The target is a MoaD/ThiS family protein from Thermomonas.

Target sequence: MNITLQLFGRFRDFADAPELHLELPGVTTTAEFRAGFEAWARAHWPDAAIALLQASAIATDTTLLHPRTPLPADGRLALLPPVSGG

Starting nanobody, numbered sequentially along the chain: QVQLQESGGGLVQAGGSLRLSCAASGRIFSRNSMGWFRQAPGKEREFVAAVKWSDGSTYYADSVKGRFTISRDNAKNTVFLQMNSLKPEDTAVYYCAGTSDNTLGPHEQMYDYWGKGTQVTVSS

Modelled complex:
């Protein structure tokens, strides 16, 4: 499945662009996406980013996604770091 | 950096109205969005409304549609929230927020600039 992942906050520090374009075969749910993306991130991002990812939510531009929710058909996701106070 | 300052909060009776203002200092790019969030005691901060700076398009939380109107004044670098038909459930600290990109949406993480908040209290 082809995914466009929009990055926010500190995640923008780990990529050259505000979006990542990923192909993750066999991924249909948000939980499957998280697992596949985490494996990708362990290969491409520093350990600090992995800790941040584990504390982060997967969403569309309007809606937080439950782990069992099917991915949107357009493959457009947002990676939302935990909120900070400032 | 952009700094945001809210004003217009206060005490009002149920059914009443208030108008909040948010003055922005610094540069606002045409693609930025500005919005309002609120936080009641013991609850998570929730999205209220947002407006895209460039064309004035808006996005509202379901709980405020039809009662609240967000608007902006480009000449004054100011965003407004007109709150009508206020209910005790609207009692919260209201925060102004701004994005640094062209996103218009309800997620807090989309917003990079935040004000200090203004208290709105709606008595029954």

All structures and effects on binding described here are computed predictions, not measurements.

## G105N in CDR3

How does G105N affect the bound state? It is predicted to destabilise it. The binder's Gly105 only grazes the target's Asp61, and with asparagine there, no reliable binding pose emerges. The loop may need glycine's flexibility or small size. The starting design remains the running best.

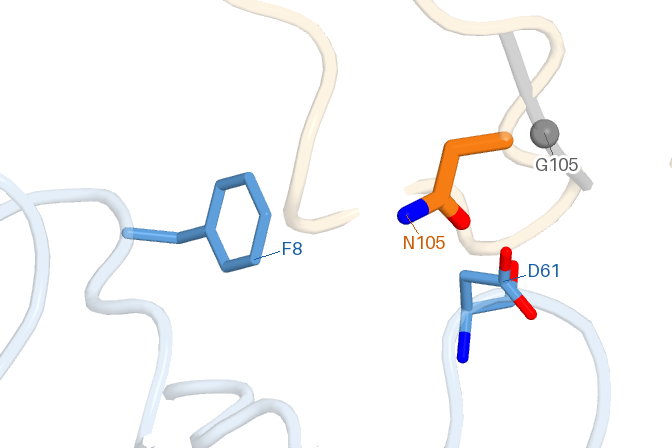
G105N laid onto the earlier design's pose near Phe8 and Asp61, with the old side chain gray, the new one orange and target residues blue. Each close-up shows one of several predicted models, with close polar atoms joined by dashes; the text goes by what most predictions agree on, which may be fewer bonds.

## T103R in CDR3

Does T103R tend to improve or spoil binding? It is predicted to improve it, and becomes part of the running best. Thr103 hydrogen-bonds to the target's Gln6. Arginine keeps that bond, rests against Gln6 and forms a salt bridge with the target's Asp61, whose backbone also gains a hydrogen bond from the binder's His107.

These gains apparently outweigh two costs: Arg103 sits near the target's similarly charged Arg76, and the binder's Asp101 loses its salt bridge with the target's Arg12.

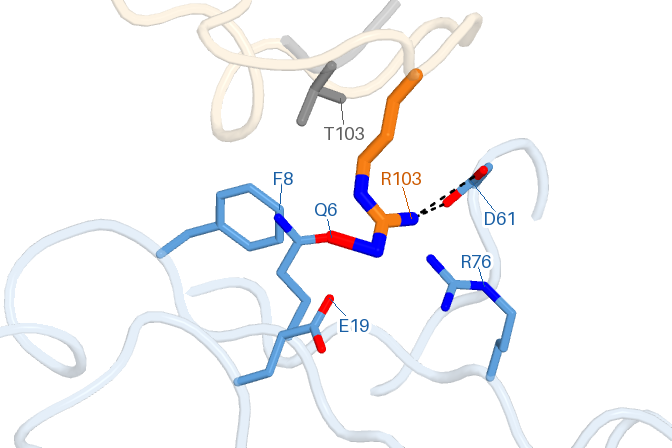
T103R beside the target's Gln6, Phe8, Glu19, Asp61 and Arg76.

## Y59I in CDR2

How does Y59I change binding? It sharply erodes predicted binding and is dropped. Tyr59 lies against the target's Thr62, whereas the isoleucine variant has no dependable pose. A shorter, branched side chain may be unable to replace the ring's broad surface.

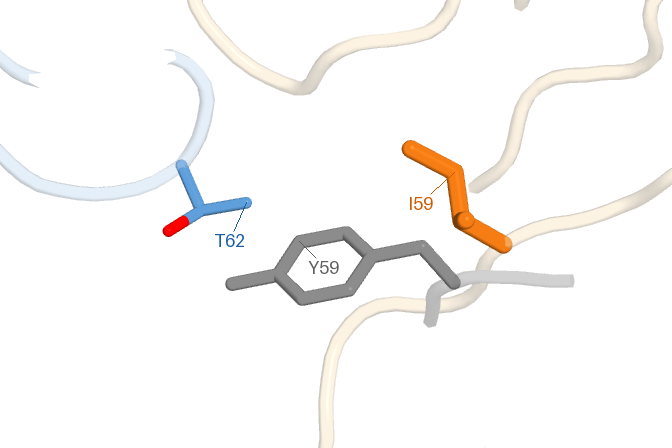
Y59I beside the target's Thr62.

## H107Y in CDR3

Is the H107Y variant a stronger binder than the running best, or a weaker one? A much weaker one, by prediction. His107 nestles among the target's Ala59, Asp61, Thr63, Leu64 and Leu80, and hydrogen-bonds to the backbone of Thr60, Asp61 and Thr63. With tyrosine, the complex cannot be placed with confidence. Its larger ring probably fits poorly and lacks the nitrogens suited to those bonds, so histidine stays.

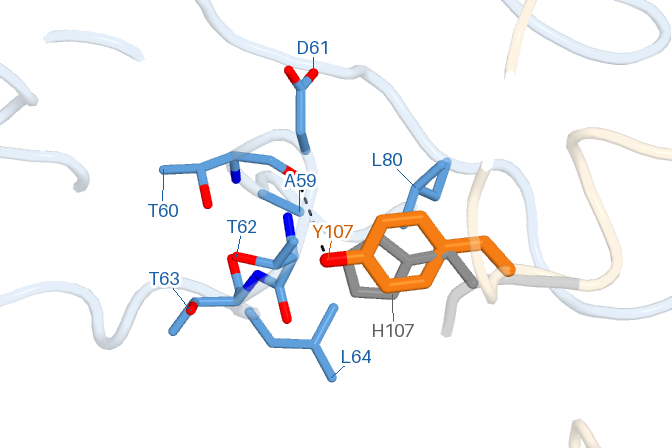
H107Y among the target's Ala59, Thr60, Asp61, Thr62, Thr63, Leu64 and Leu80.

## Q109F in CDR3

Is Q109F a favourable change for binding? No, it is predicted to be strongly unfavourable. Gln109 lies along the target's Leu80, Pro81 and Val83 and hydrogen-bonds to the Pro81 backbone. Phenylalanine might seem suited to these nonpolar neighbours, yet yields no trustworthy pose. Its bulky side chain cannot make that hydrogen bond, which may explain the result.

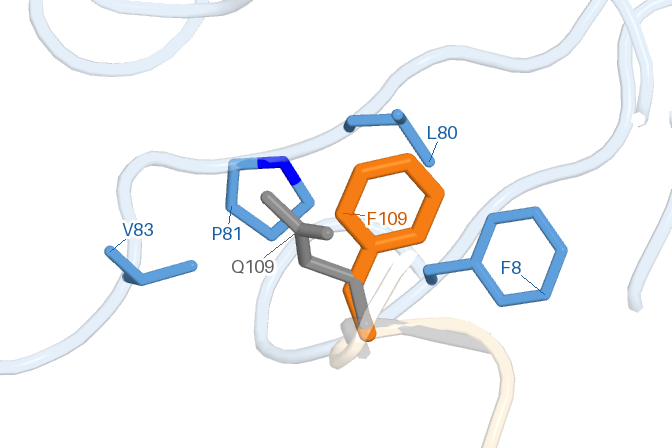
Q109F laid onto the earlier design's pose, near the target's Phe8, Leu80, Pro81 and Val83.

## Q109E in CDR3

What does Q109E do to the bound state? It greatly destabilises the modelled complex, again leaving the pose uncertain. Glutamate has nearly glutamine's shape, but cannot donate a side-chain hydrogen bond to the backbone of the target's Pro81, and it brings charge to a nonpolar patch. Shape alone seems insufficient, and Gln109 is retained.

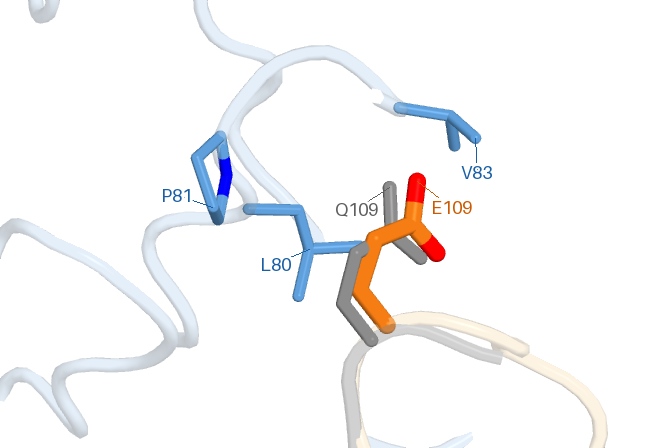
Q109E beside the target's Leu80, Pro81 and Val83.

## D112E in CDR3

Does D112E help or hinder binding? It seems to do neither in the prediction. Aspartate and the longer glutamate both form a salt bridge with the target's Arg12, whose flexible side chain can presumably accommodate either. The running best keeps Asp112.

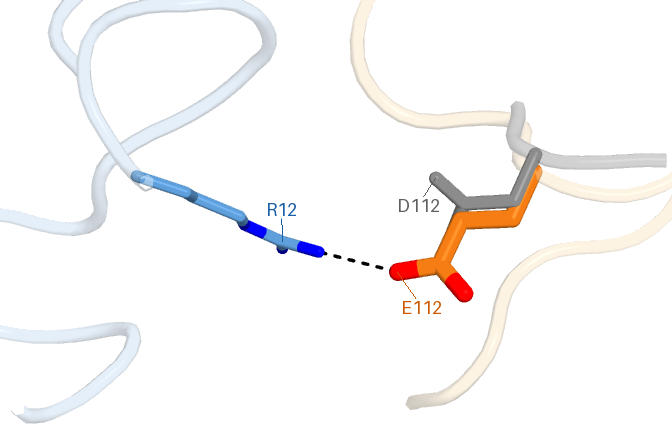
D112E beside the target's Arg12.

## P106V in CDR3

What effect does P106V have on binding? It boosts predicted binding and is carried forward. Both residues touch the target's Thr62, but valine adds a backbone-to-backbone hydrogen bond with the target's Asp61. Proline has no backbone NH, so replacing it frees a donor and may let the loop settle differently.

There are trade-offs. The binder's His107 loses its bonds to the Asp61 and Thr63 backbone, while Arg103 stops resting against Gln6 and comes near the target's positive Arg12.

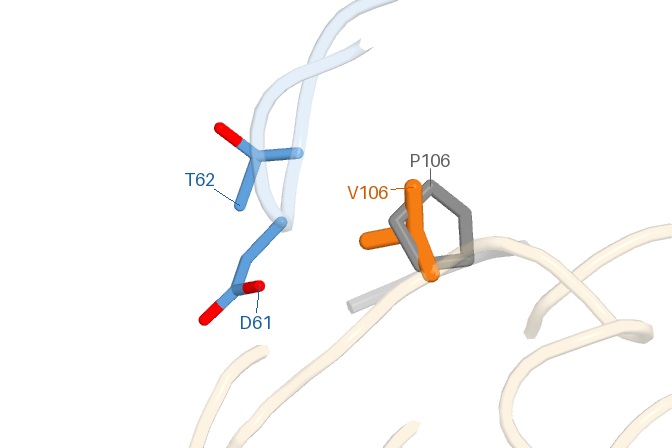
P106V beside the target's Asp61 and Thr62.

## Q109E with Val106 in place

Does Q109E now make a stronger or a weaker binder than the running best? A far weaker one is predicted, so it is set aside. This time there is a pose to inspect: glutamate still touches the target's Leu80 and Val83, but loses both the packing and the hydrogen bond with Pro81. The binder's Glu108 also leaves Val83, and Arg103 leaves the target's Phe8.

The binder's Asp101 gains bonds to the target's Gln6 and Arg12, and Arg103 moves clear of Arg12, but these changes apparently cannot compensate.

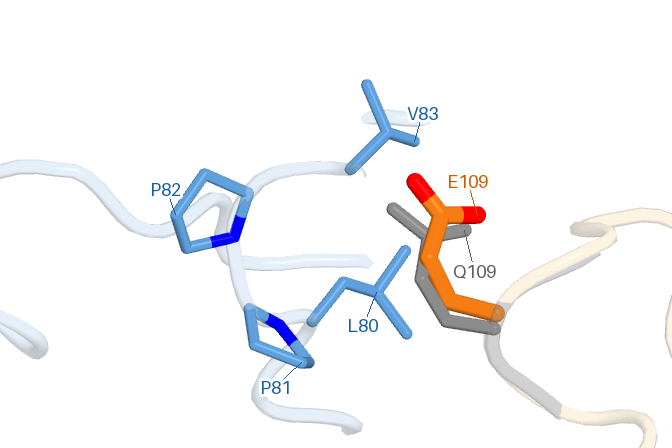
Q109E beside the target's Leu80, Pro81, Pro82 and Val83.

## T99R in CDR3

Could T99R be favourable for binding? Yes, it is predicted to be, and it joins the running best. Thr99 makes no lasting contact with the target. The longer arginine reaches a hydrogen bond with the target's Gln6 and a salt bridge with Asp61, plausibly because it combines length with a complementary charge.

The binder's Asp101 also gains a hydrogen bond to Gln6. Arg103 gives up its contact with the target's Phe8, but no longer sits near the like charge of Arg12.

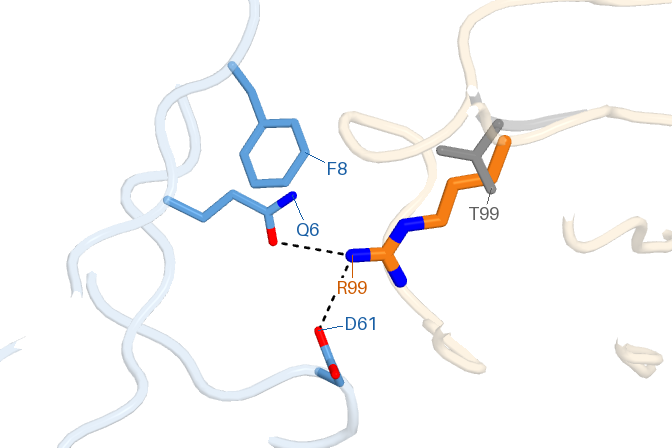
T99R beside the target's Gln6, Phe8 and Asp61.

## L104Y in CDR3

How does the bound state respond to L104Y? It is predicted to become less stable, so leucine stays. Leu104 just brushes the target's Asp61 and Thr62, and tyrosine brushes only Asp61. Such faint contacts do little to explain the decline.

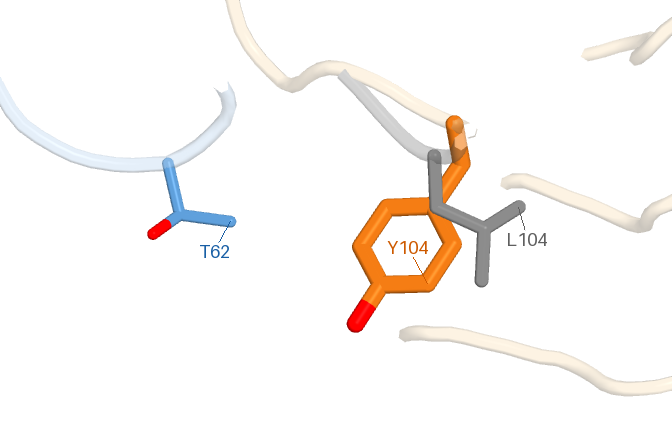
L104Y near the target's Thr62.

## L104D in CDR3

Would L104D improve binding or spoil it? It is expected to spoil it badly, and is not kept. Aspartate makes only glancing contact with the target's Asp61, but the binder's Arg99 loses its bonds to Gln6 and Asp61, and Asp101 loses its bond to Gln6. An added negative charge near Asp61 may disrupt this polar network.

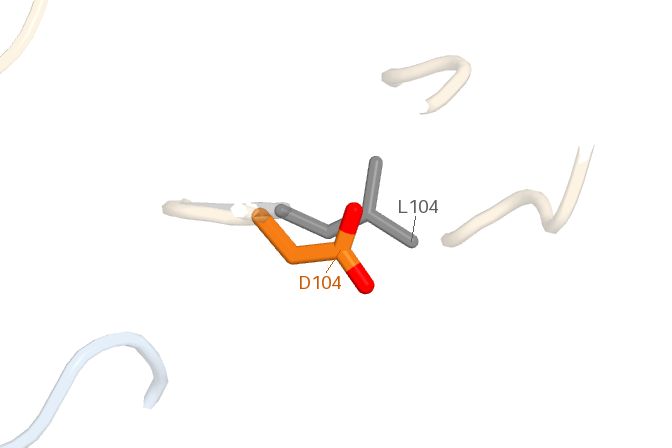
L104D, with no target residue close enough to be drawn.

## R99P in CDR3

How does R99P alter binding? It severely erodes predicted binding, and is discarded. Proline holds no stable contact with the target, giving up arginine's hydrogen bond to Gln6 and salt bridge with Asp61. The binder's Arg103 settles against Gln6, seemingly a poor replacement. Proline may also constrain the base of the loop.

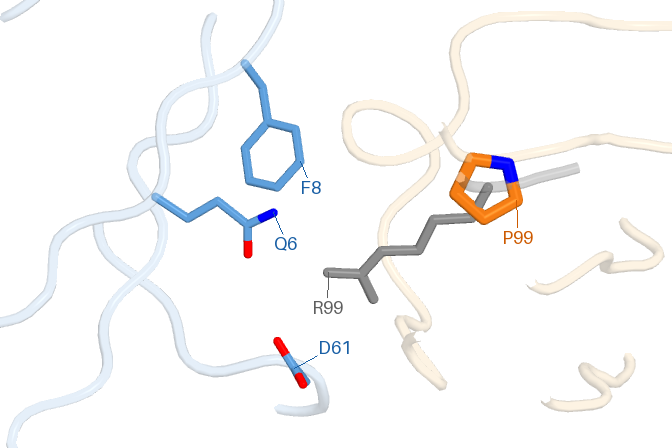
R99P near the target's Gln6, Phe8 and Asp61.

## L104M in CDR3

Should the L104M variant bind more strongly or more weakly than the running best? More weakly, according to the prediction. Methionine skims the target's Asp61 and Thr62 just as leucine does, and the binder's Arg103 now lies against the target's Arg76. That meeting of like charges may hurt. Since tyrosine, aspartate and methionine all fall short, the retained leucine may help shape the loop.

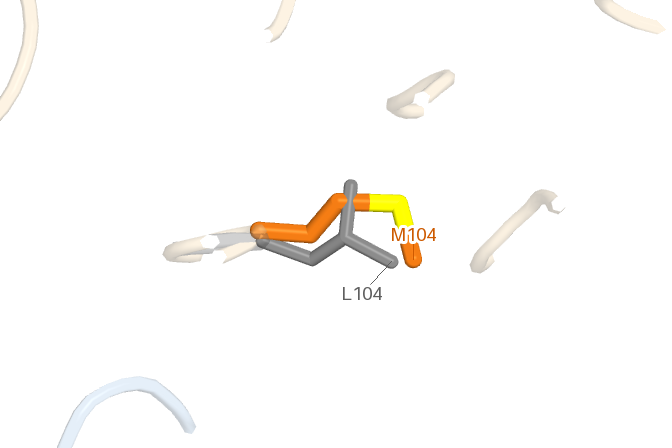
L104M, with no target residue near enough to be shown.

## D112Y in CDR3

Is D112Y favourable for binding the target? No, the prediction is unfavourable, and aspartate stays. Tyrosine forfeits the salt bridge with the target's Arg12 and finds no steady partner, while the binder's Arg99 loses its salt bridge with Asp61. Given that glutamate is tolerated here, negative charge appears to be what matters.

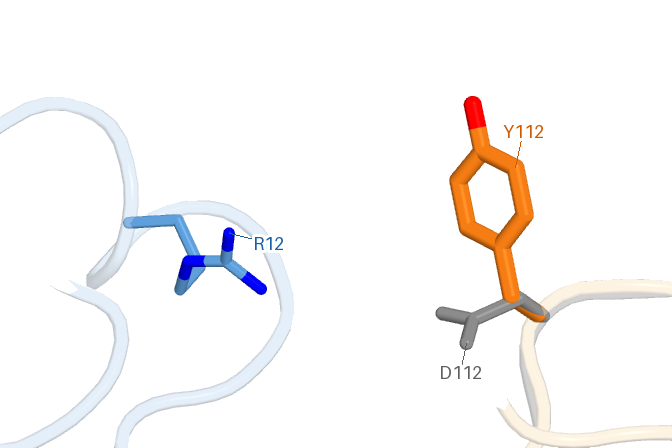
D112Y near the target's Arg12.

## R99N in CDR3

What is the impact of R99N on the bound state? The modelled complex is destabilised, so Arg99 remains. Asparagine is polar, but keeps neither of arginine's bonds to the target's Gln6 and Asp61, although the binder's Arg103 again leans on Gln6. Like threonine and proline, it probably lacks the necessary reach and charge.

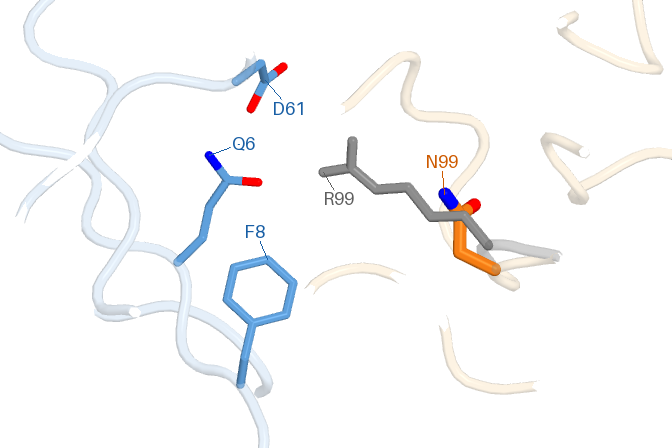
R99N near the target's Gln6, Phe8 and Asp61.

## S100D in CDR3

Does S100D tend to strengthen binding or weaken it? Neither, in the prediction, and Ser100 is kept. Neither serine nor aspartate engages the target consistently. The binder's Arg103 switches its salt bridge from the target's Asp61 to Glu19, apparently a roughly even exchange.

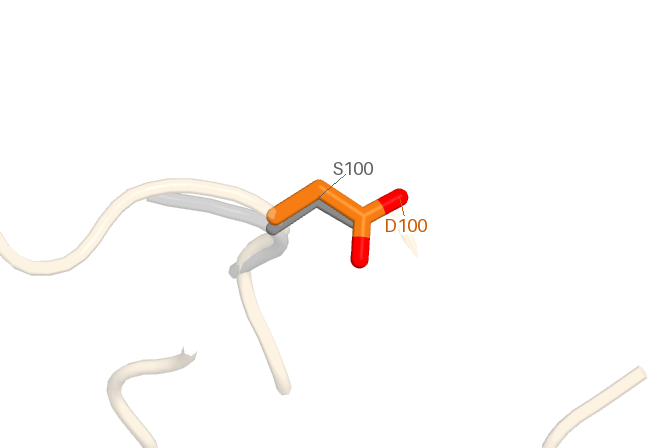
S100D, with no target residue close enough to appear.

## H107T in CDR3

What does H107T do to binding? It greatly erodes predicted binding and is not adopted. In the running best, His107 sits among the target's Ala59, Asp61, Thr63, Leu64 and Leu80 and hydrogen-bonds to the Thr60 backbone. Threonine gives no credible pose. With both a smaller and a larger residue faring badly, this site seems to need histidine's particular size and bonding geometry.

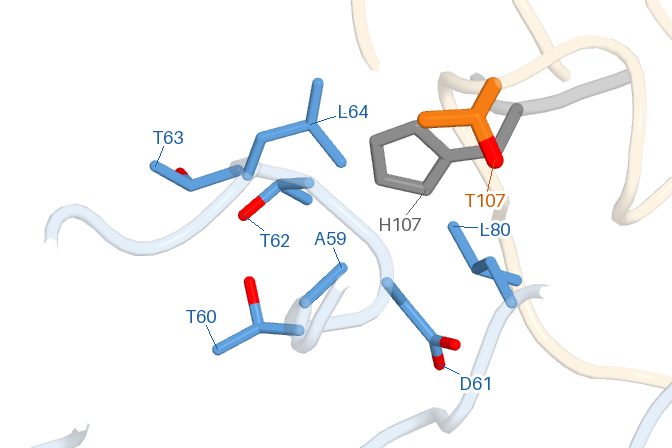
H107T among the target's Ala59, Thr60, Asp61, Thr62, Thr63, Leu64 and Leu80.

## What the predictions favour

The best design overall carries T103R, P106V and T99R. It is predicted to bind far better than the starting nanobody, though confidence in its interface is only moderate.

Final sequence: QVQLQESGGGLVQAGGSLRLSCAASGRIFSRNSMGWFRQAPGKEREFVAAVKWSDGSTYYADSVKGRFTISRDNAKNTVFLQMNSLKPEDTAVYYCAGRSDNRLGVHEQMYDYWGKGTQVTVSS

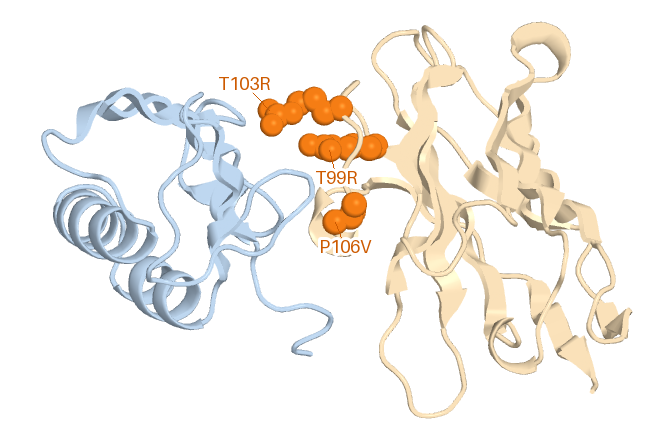
The final complex, with the target pale blue, the binder pale orange and the side chains that differ from the start as orange spheres.

The predictions favour an interface carried mostly by CDR3. The binder's His107 fills the site between the target's Ala59 to Leu64 stretch and Leu80, while Gln109 offers an uncharged amide near the Pro81 backbone. The binder's Tyr59 supplies an aromatic ring against the target's Thr62. Glu108 contacts the target's Val83, and Met110 contacts Phe8, Asp61 and Leu80, though neither binder position is varied here.

Around these anchors, the target appears to want long, positive side chains at binder positions 99 and 103 to pair with its Asp61, with Arg99 and Asp101 bonding to its Gln6. Valine at 106 allows a backbone bond to Asp61, and either acidic residue at 112 complements the target's Arg12.

The predictions argue against replacing Tyr59, His107 or Gln109, shortening Arg99, or removing the charge at 112. They also favour keeping Leu104 and Gly105 despite their faint contacts, and especially avoiding aspartate at 104, near the target's Asp61.